# Designing an antibody Fv against a Bacillales methyltransferase

The target is a methyltransferase from Bacillales, possibly a single domain of it: MARKISLYVDVPAVGQTLNFLVPGSMKVGNIIDLIVKIIHEEFHGIQAKKRGLMLVDTKNKVILNKNFNCLELDIHDGSNLMLM

The starting heavy chain (HC) and light chain (LC), each numbered sequentially, are: VH: EVQLQESGPSLVKPSQTLSLTCSVTGDPISVDMLSWIRKFPGNKLEYMGYIEDDDSTNYHPSLKSRISITRDTSKNQYYLQLNSVTTEDTATYYCASPGDSVWGAGTTVTVSS VL: DIVLTQSPATLSVTPGDSVSLSCRASQSVSGYLHWYQQKSHESPRLLIKYASNLLSGIPSRFSGSGSGTDFTLSINSVETEDFGMYFCQQRYQYPFTFGGGTKLEIK

Modelled complex:
Amino acid sequence: MARKISLYVDVPAVGQTLNFLVPGSMKVGNIIDLIVKIIHEEFHGIQAKKRGLMLVDTKNKVILNKNFNCLELDIHDGSNLMLM
Amino acid sequence: EVQLQESGPSLVKPSQTLSLTCSVTGDPISVDMLSWIRKFPGNKLEYMGYIEDDDSTNYHPSLKSRISITRDTSKNQYYLQLNSVTTEDTATYYCASPGDSVWGAGTTVTVSS
Amino acid sequence: DIVLTQSPATLSVTPGDSVSLSCRASQSVSGYLHWYQQKSHESPRLLIKYASNLLSGIPSRFSGSGSGTDFTLSINSVETEDFGMYFCQQRYQYPFTFGGGTKLEIK
């Protein structure tokens, strides 16, 4: 069974850092979709588009490739990311 | 501390299947992805493919018809099979931990009659 | 496939010299560029990931820079233990690919 990874995602659009527990094999594109869904559910009145959003690894200063998962990108527990 | 060691035959005849094992010690739980990489004579490196902890795989397109990467979690072992080998498959074969951060010592395989 | 071209193929230096090794990609790899060292009869050793992030335990005389298509590995004051092969790897697009290497050798 794939292990889950704890991610801390800074979301400037809502002014908060959110914590997500995701399978390491989940593609970044699907992680973004999950975050957008949660923003819509938890922060009424804020419009977050699925298209054009990027997940950034702030430590390594790279935009995460949406077609890869965390294992392929070497992203581990406690990674600090930003949705922008 | 993760340690990786490749093992298998050093000589394989053309048209046969090359079968290699990567044994993981030290910290096998941390190996949630394992890749196979080979180095040809002349120092050219080729990323052959990888397997993740959900058994999903991704293979180099030129190898996809003849490569298989599998694992046995009870033994902390990963396997490479390469079918229908030719002399062009002569190389040193490495396994590598997640992010290609730790490599095994490598095993040299010669394909010859 | 993304082709990585490393230059020069061979770099001959005296210990104490500072050097720069080039890796150029055939198309943008963003910051998805890693650097490896391989000494004779050893396995590759990851030095730098994502262009500029030095791995723990790697001497601070190593540094990396670049983005997009042009990347540089710098060694400030080369030591005798640094001689060997250096490879870049892109992990932006599958299949992941390596450069042809630069041999760092004693003058």
């Amino acid at each position: 069974m794939a292990r889950k990874i704890s991610l801390y995602v800074d979301v400037p659009a809502v002014g908060q850092t959110l914590n997500f527990l995701v399978p390491g094999s989940m593609k970044v594109g699907n992680i973004i979709d999950l975050i957008v869904k949660i923003i819509h559910e938890e922060f009424h009145g804020i419009q977050a588009k699925k298209r054009g959003l990027m997940l950034v690894d702030t430590k390594n200063k790279v935009i995460l490739n949406k077609n890869f998962n965390c294992l392929e990108l070497d992203i581990h527990d406690g990674s600090n990311l930003m949705l922008m | 501390e993760v340690q990786l060691q490749e093992s298998g035959p050093s000589l394989v005849k053309p048209s046969q299947t090359l079968s290699l094992t990567c044994s993981v010690t030290g910290d096998p739980i941390s190996v949630d992805m394992l890749s196979w990489i080979r180095k040809f004579p002349g120092n050219k490196l080729e990323y052959m493919g990888y397997i993740e902890d959900d058994d999903s795989t991704n293979y180099h397109p030129s190898l996809k018809s003849r490569i298989s990467i599998t694992r046995d979690t009870s033994k902390n072992q990963y396997y490479l099979q390469l079918n229908s080998v030719t002399t062009e498959d002569t190389a040193t074969y490495y396994c590598a931990s997640p992010g290609d951060s730790v490599w095994g010592a490598g095993t040299t395989v010669t394909v010859s009659s | 496939d993304i082709v990585l071209t490393q230059s020069p193929a061979t770099l001959s230096v005296t210990p104490g010299d500072s050097v720069s090794l080039s890796c150029r990609a055939s198309q943008s790899v963003s910051g998805y560029l890693h650097w490896y060292q391989q000494k004779s009869h050893e396995s590759p050793r990851l030095l730098i990931k994502y262009a500029s992030n030095l791995l723990s335990g790697i001497p601070s005389r190593f540094s990396g820079s670049g983005s997009g298509t042009d990347f540089t590995l710098s060694i400030n004051s080369v030591e005798t233990e640094d001689f060997g092969m250096y490879f870049c790897q892109q992990r932006y697009q599958y299949p992941f690919t390596f450069g042809g290497g630069t041999k760092l050798e004693i003058k």

All structures and outcomes here are computed rather than measured, with the effect of each change inferred from how a structure prediction rates the interface.

## The heavy-chain loops and CDR-L3

What does HC Val31Leu + Asp53Asn, in CDR-H1 and CDR-H2, do to the starting design? Predicted binding is weaker, so the starting design remains the running best. HC Asp53 rests against target Ala2 and hydrogen-bonds to the backbone of target Arg3, whereas asparagine only grazes this region. Neither valine nor leucine at HC 31 makes a steady contact. The lost carboxylate, a good acceptor for a backbone NH, is the likelier cause, though the changes are not tested separately.

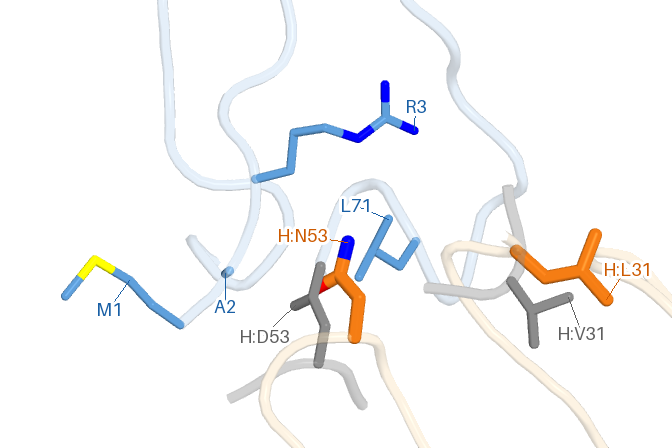
HC Val31Leu + Asp53Asn near target Met1, Ala2, Arg3 and Leu71, with old side chains in gray, new ones in orange and target residues in blue. Dashes in these pictures mark polar contacts in a single prediction; the description keeps to bonds found in a majority of the models.

How does HC Ile29Val + Asn58Arg, in CDR-H1 and CDR-H2, fare together with LC Tyr92Phe in CDR-L3? Predicted binding is essentially unchanged, and the variant is set aside. HC 29 and LC 92 hydrogen-bond through their backbones to target Arg3 and Asn65, respectively, and both bonds survive the new side chains. HC Arg58 forms a salt bridge with target Glu72, which asparagine hardly reaches, yet the combination brings no net gain.

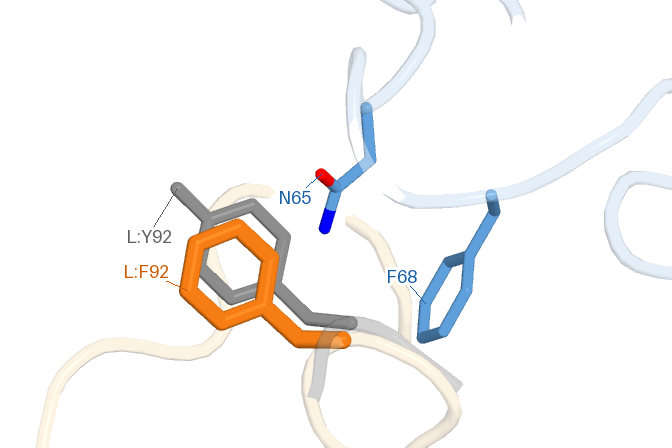
LC Tyr92Phe with target Asn65 and Phe68.

What follows from LC Tyr94Val in CDR-L3? Predicted affinity falls, and tyrosine stays. Valine settles against target Phe68, which tyrosine only brushes, and HC Asp54 gains a contact with target Ala2. These additions do not explain the decline. The aromatic ring may help shape the loop or support neighboring side chains.

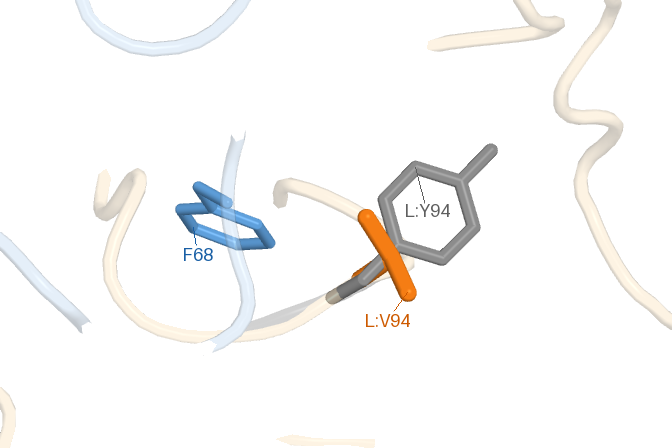
LC Tyr94Val with target Phe68.

## CDR-H1 and CDR-H2

What is the effect of HC Ile29Ser + Asp32Leu + Glu52Leu, spanning these loops? The combination is predicted to be beneficial and becomes the running best. HC Leu32 keeps the aspartate's contact with target Leu71 and also reaches target Arg3. At HC 52, glutamate hydrogen-bonds to target Asn69 and touches Leu71, but lies close to the like charge of target Glu72. Leucine gives up that bond, removes the charge and fits against target Ser25 and Leu71.

Surrounding a target leucine with nonpolar side chains while relieving repulsion plausibly accounts for the gain, although no single change can take the credit. It comes despite the loss of hydrogen bonds from HC 29 to target Arg3 and from LC Arg91 to the backbone of target Glu72.

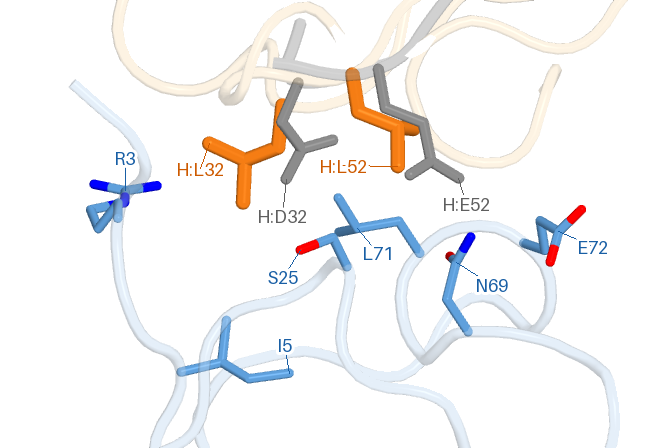
HC Asp32Leu + Glu52Leu with target Arg3, Ile5, Ser25, Asn69, Leu71 and Glu72.

With that combination in place, how does HC Asp53Glu in CDR-H2 compare? Predicted binding is reduced, so aspartate is kept. Glutamate preserves the charge, the contact with target Ala2 and the bond to the backbone of target Arg3, and it also leans against Arg3. No lost contact accounts for the result. The longer, more flexible side chain may simply suit the space less well.

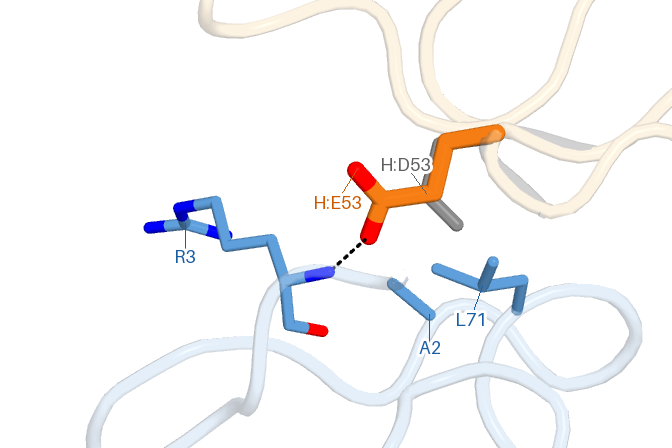
HC Asp53Glu with target Ala2, Arg3 and Leu71.

## CDR-L2 and the surrounding loops

What happens with LC Tyr50Thr in CDR-L2? Predicted binding is much weaker, and the variant is dropped. In the running best, LC Tyr50 lies across target Asn60 and Val62 and hydrogen-bonds to the backbone of target Leu73. The variant cannot be placed reliably on the target, so its contacts are unknown. Threonine also has a hydroxyl, but presumably lacks the reach and broad surface needed here.

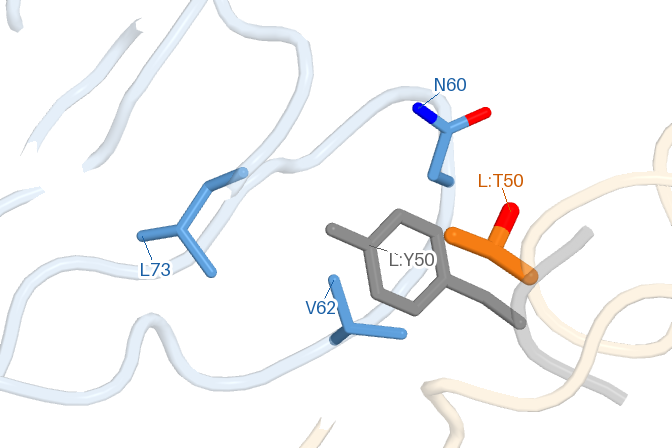
LC Tyr50Thr with target Asn60, Val62 and Leu73.

How does HC Leu52Ile in CDR-H2 fare? The change is predicted to be deleterious, and leucine remains. Both isomers touch target Ser25 and Leu71, so the contacts do not distinguish them. Isoleucine branches closer to the backbone, which may constrain the loop or alter the fit. Being nonpolar appears to be only part of the requirement.

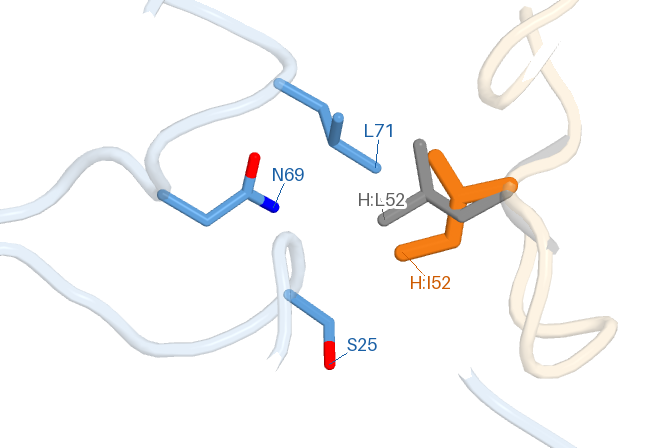
HC Leu52Ile with target Ser25, Asn69 and Leu71.

What does LC Gln93Leu do in CDR-L3? Predicted affinity falls, leaving the running best as it is. Glutamine and leucine both make only glancing contact with target Phe68, which offers no explanation. A nonpolar side chain may gain little when it has so little target surface to cover.

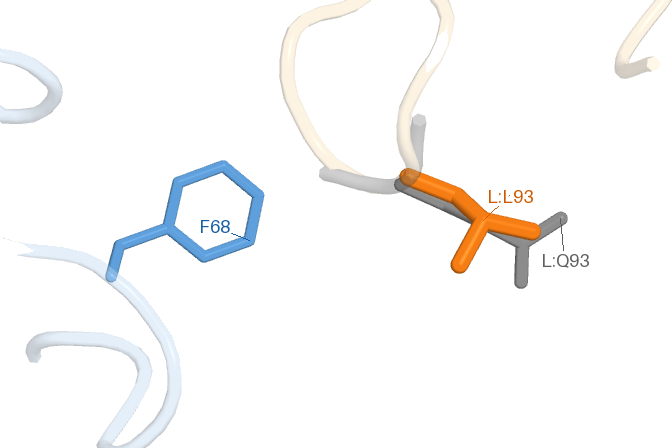
LC Gln93Leu with target Phe68.

What comes of HC Ser30Arg + Leu32Lys in CDR-H1, combined with LC Tyr50Phe in CDR-L2? Predicted binding is weaker, and none of the changes is carried forward. HC Ser30 skims target Arg3, while arginine finds no steady partner. HC Lys32 still touches target Leu71 but loses Arg3. LC Phe50 retains the contacts with target Asn60 and Val62, but without a hydroxyl it cannot bond to the backbone of target Leu73.

HC Asp53 also loses its hold on target Ala2 and Arg3, although HC Ser29 gains a backbone bond to Arg3. Positive charges near a target arginine and the missing hydroxyl are both plausible causes, and this variant cannot separate them.

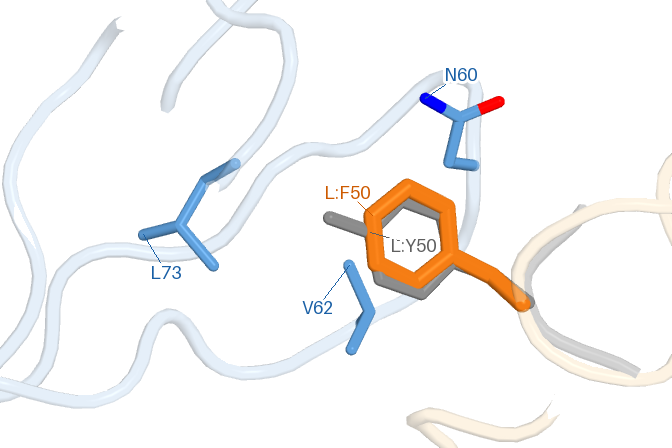
LC Tyr50Phe with target Asn60, Val62 and Leu73.

How does HC Leu52Met in CDR-H2 perform alongside LC Asn53Ser in CDR-L2? Predicted binding is reduced, so the pair is discarded. Methionine keeps the contacts with target Ser25 and Leu71 and extends to Asn69. LC Asn53 sits against target Asn60 and bonds to its backbone, whereas serine forms a hydrogen bond to Asn60 without the same close packing. The backbone bond from HC Ser29 to target Arg3 appears here too. Methionine's flexibility or serine's small size could be responsible.

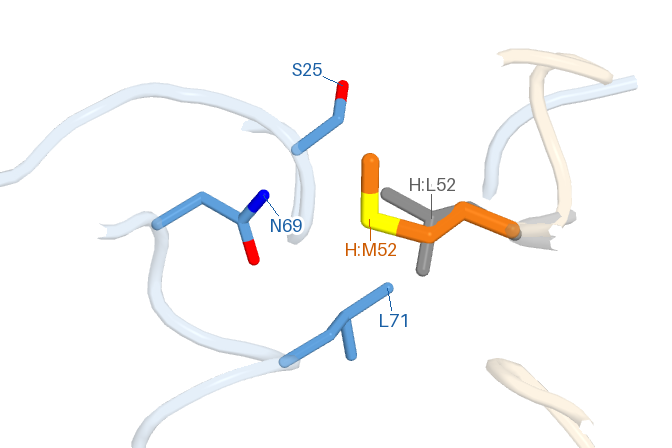
HC Leu52Met with target Ser25, Asn69 and Leu71.

What is the result of HC Asp54Lys in CDR-H2 with LC Tyr32Phe in CDR-L1? Predicted affinity falls sharply, and both original residues stay. HC Asp54 normally hydrogen-bonds to target Ser25, while LC Tyr32 nestles against target Asn65 and Leu73 and bonds to the backbone at Ile63 and Asn65. The variant yields no trustworthy binding arrangement. Reversing a charge and removing a hydroxyl probably disrupt polar anchors on both chains, but their separate costs are unknown.

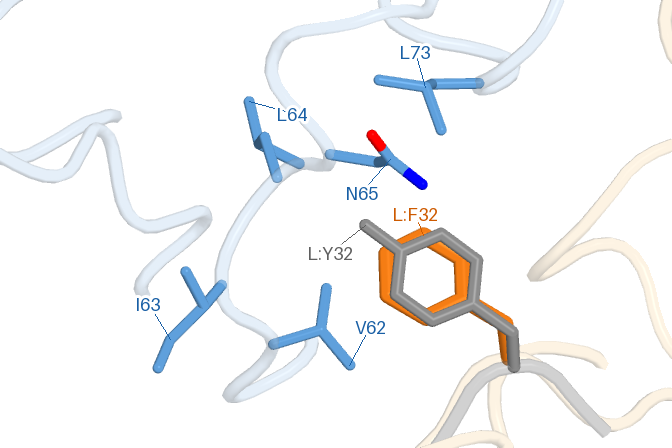
LC Tyr32Phe with target Val62, Ile63, Leu64, Asn65 and Leu73.

## CDR-H3 and the light-chain loops

What does HC Gly99Ser do in CDR-H3? The change is predicted to be neutral, and glycine is retained. Serine touches and hydrogen-bonds to target Asp74, which glycine scarcely meets. A new polar bond can be offset by the cost of displacing water or restricting a loop, and that may be the case here.

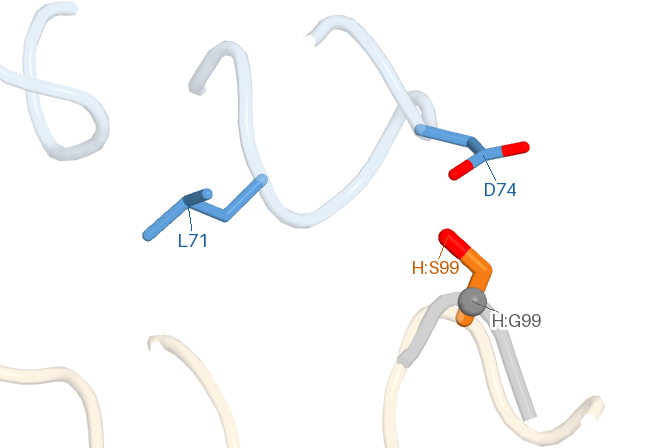
HC Gly99Ser with target Leu71 and Asp74.

How does LC Asn53Thr in CDR-L2 compare with the running best? Predicted binding is stronger, and this variant becomes the new running best. Threonine hydrogen-bonds to target Asn60, replacing asparagine's packing and its bond to that residue's backbone. HC Ser29 also gains the backbone bond to target Arg3.

The serine variant shows both features too, so they do not guarantee a gain, though it also carries HC Leu52Met. Threonine's branched side chain may hold its hydroxyl in a favorable orientation.

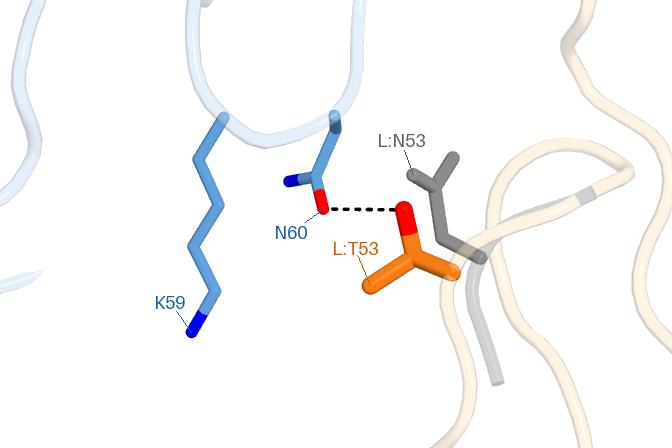
LC Asn53Thr with target Lys59 and Asn60.

With threonine carried forward, what does LC Tyr94Met do in CDR-L3? It is predicted to be deleterious, and tyrosine again stays. The light contact with target Phe68 gives way to no steady contact at all. Valine touches Phe68 more and methionine less, yet both lower predicted affinity, suggesting that tyrosine's ring or hydroxyl matters beyond this contact.

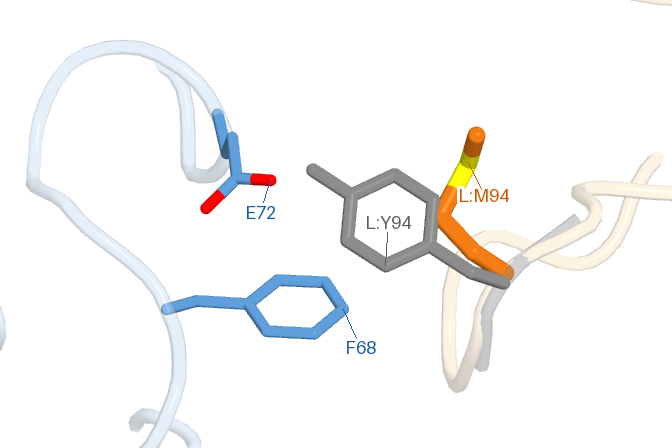
LC Tyr94Met with target Phe68 and Glu72.

What follows from LC Arg91Gly in the same loop? Predicted binding is greatly reduced, so arginine is kept. In the running best it only grazes target Phe68 and Glu72. Glycine retains just the slight contact with Phe68, and HC Leu52 loses its contact with target Ser25. These small differences hardly explain so large a drop. Arginine may offset the charge of target Glu72 or brace the binding site, while glycine could leave a gap and loosen the loop.

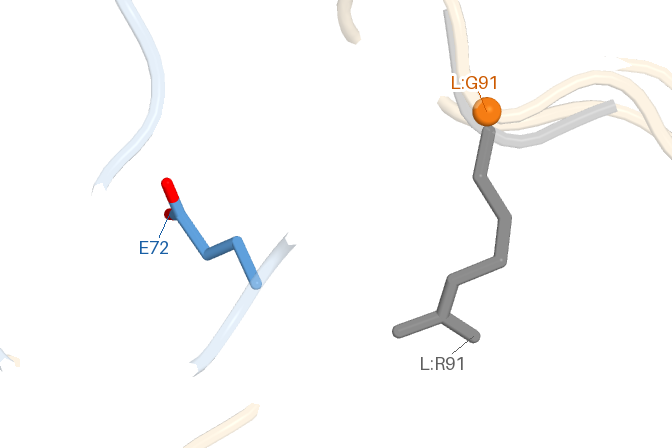
LC Arg91Gly with target Glu72.

How does HC Asp100Met in CDR-H3 fare with LC Phe96Trp in CDR-L3? Predicted binding is improved, and the pair joins the running best. Neither residue at HC 100 contacts the target steadily. At LC 96, phenylalanine rests against target Phe68, whereas tryptophan lies against target Glu72. In the resulting model, LC Tyr94 also packs with both of those target residues and hydrogen-bonds to Glu72. The larger ring may fill this region better, but removing a negative charge from CDR-H3 could contribute as well.

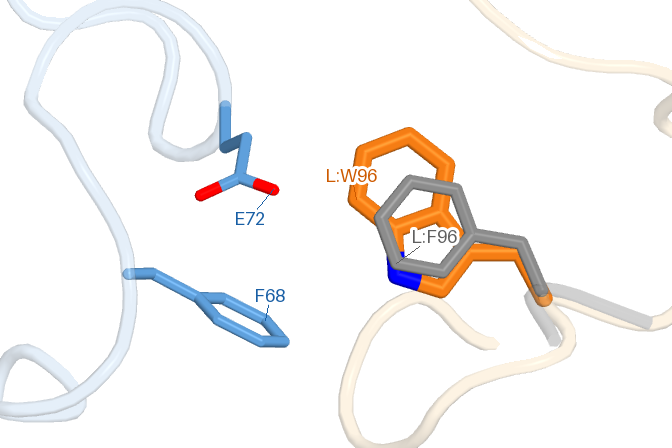
LC Phe96Trp with target Phe68 and Glu72.

## The whole interface

The best design overall carries HC Ile29Ser + Asp32Leu + Glu52Leu + Asp100Met and LC Asn53Thr + Phe96Trp. Its predicted binding is much stronger than that of the starting design, and its interface is modelled with confidence.

Its sequence is: VH: EVQLQESGPSLVKPSQTLSLTCSVTGDPSSVLMLSWIRKFPGNKLEYMGYILDDDSTNYHPSLKSRISITRDTSKNQYYLQLNSVTTEDTATYYCASPGMSVWGAGTTVTVSS VL: DIVLTQSPATLSVTPGDSVSLSCRASQSVSGYLHWYQQKSHESPRLLIKYASTLLSGIPSRFSGSGSGTDFTLSINSVETEDFGMYFCQQRYQYPWTFGGGTKLEIK

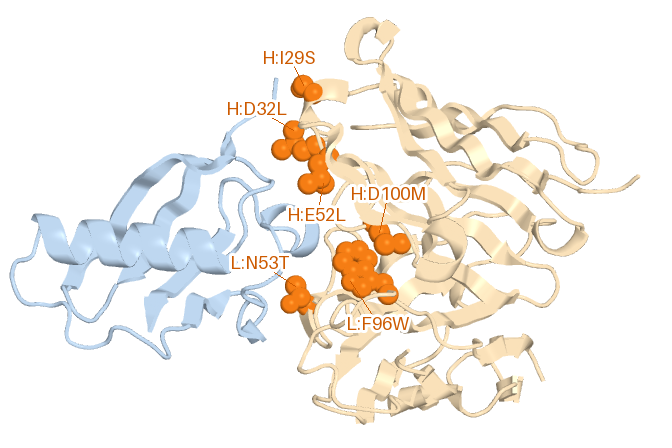
The final complex, with the target in pale blue, the binder in pale orange and side chains that differ from the start as orange spheres.

What does this target want from a binder? The predictions favor nonpolar side chains around target Leu71, supplied by HC Leu32, Met33 and Leu52, with leucine preferred to isoleucine at HC 52. Beside them, short acidic side chains provide polar anchors: HC Asp53 for the backbone of target Arg3 and HC Asp54 for target Ser25. Target Glu72 is met by the aromatic rings of HC Tyr50, LC Tyr94 and LC Trp96, with the tyrosines also providing hydrogen bonds.

On the light chain, the predictions also favor Tyr32 and Tyr50, whose rings cover target surface while their hydroxyls can reach its backbone. LC Thr53 suits target Asn60, the framework residue LC Lys49 pairs with target Asp74, and LC Arg91 is worth keeping despite its sparse contacts.

The predictions argue against shrinking LC Tyr50 or Arg91, putting aliphatic side chains at LC 93 or 94, and lengthening HC Asp53. Less certainly, because these changes come in combinations, they disfavor an acid at HC 52, added positive charge at HC 30, 32 or 54, and loss of the hydroxyls at LC 32 and 50. An extra hydrogen bond or salt bridge is not by itself a reason to expect stronger binding.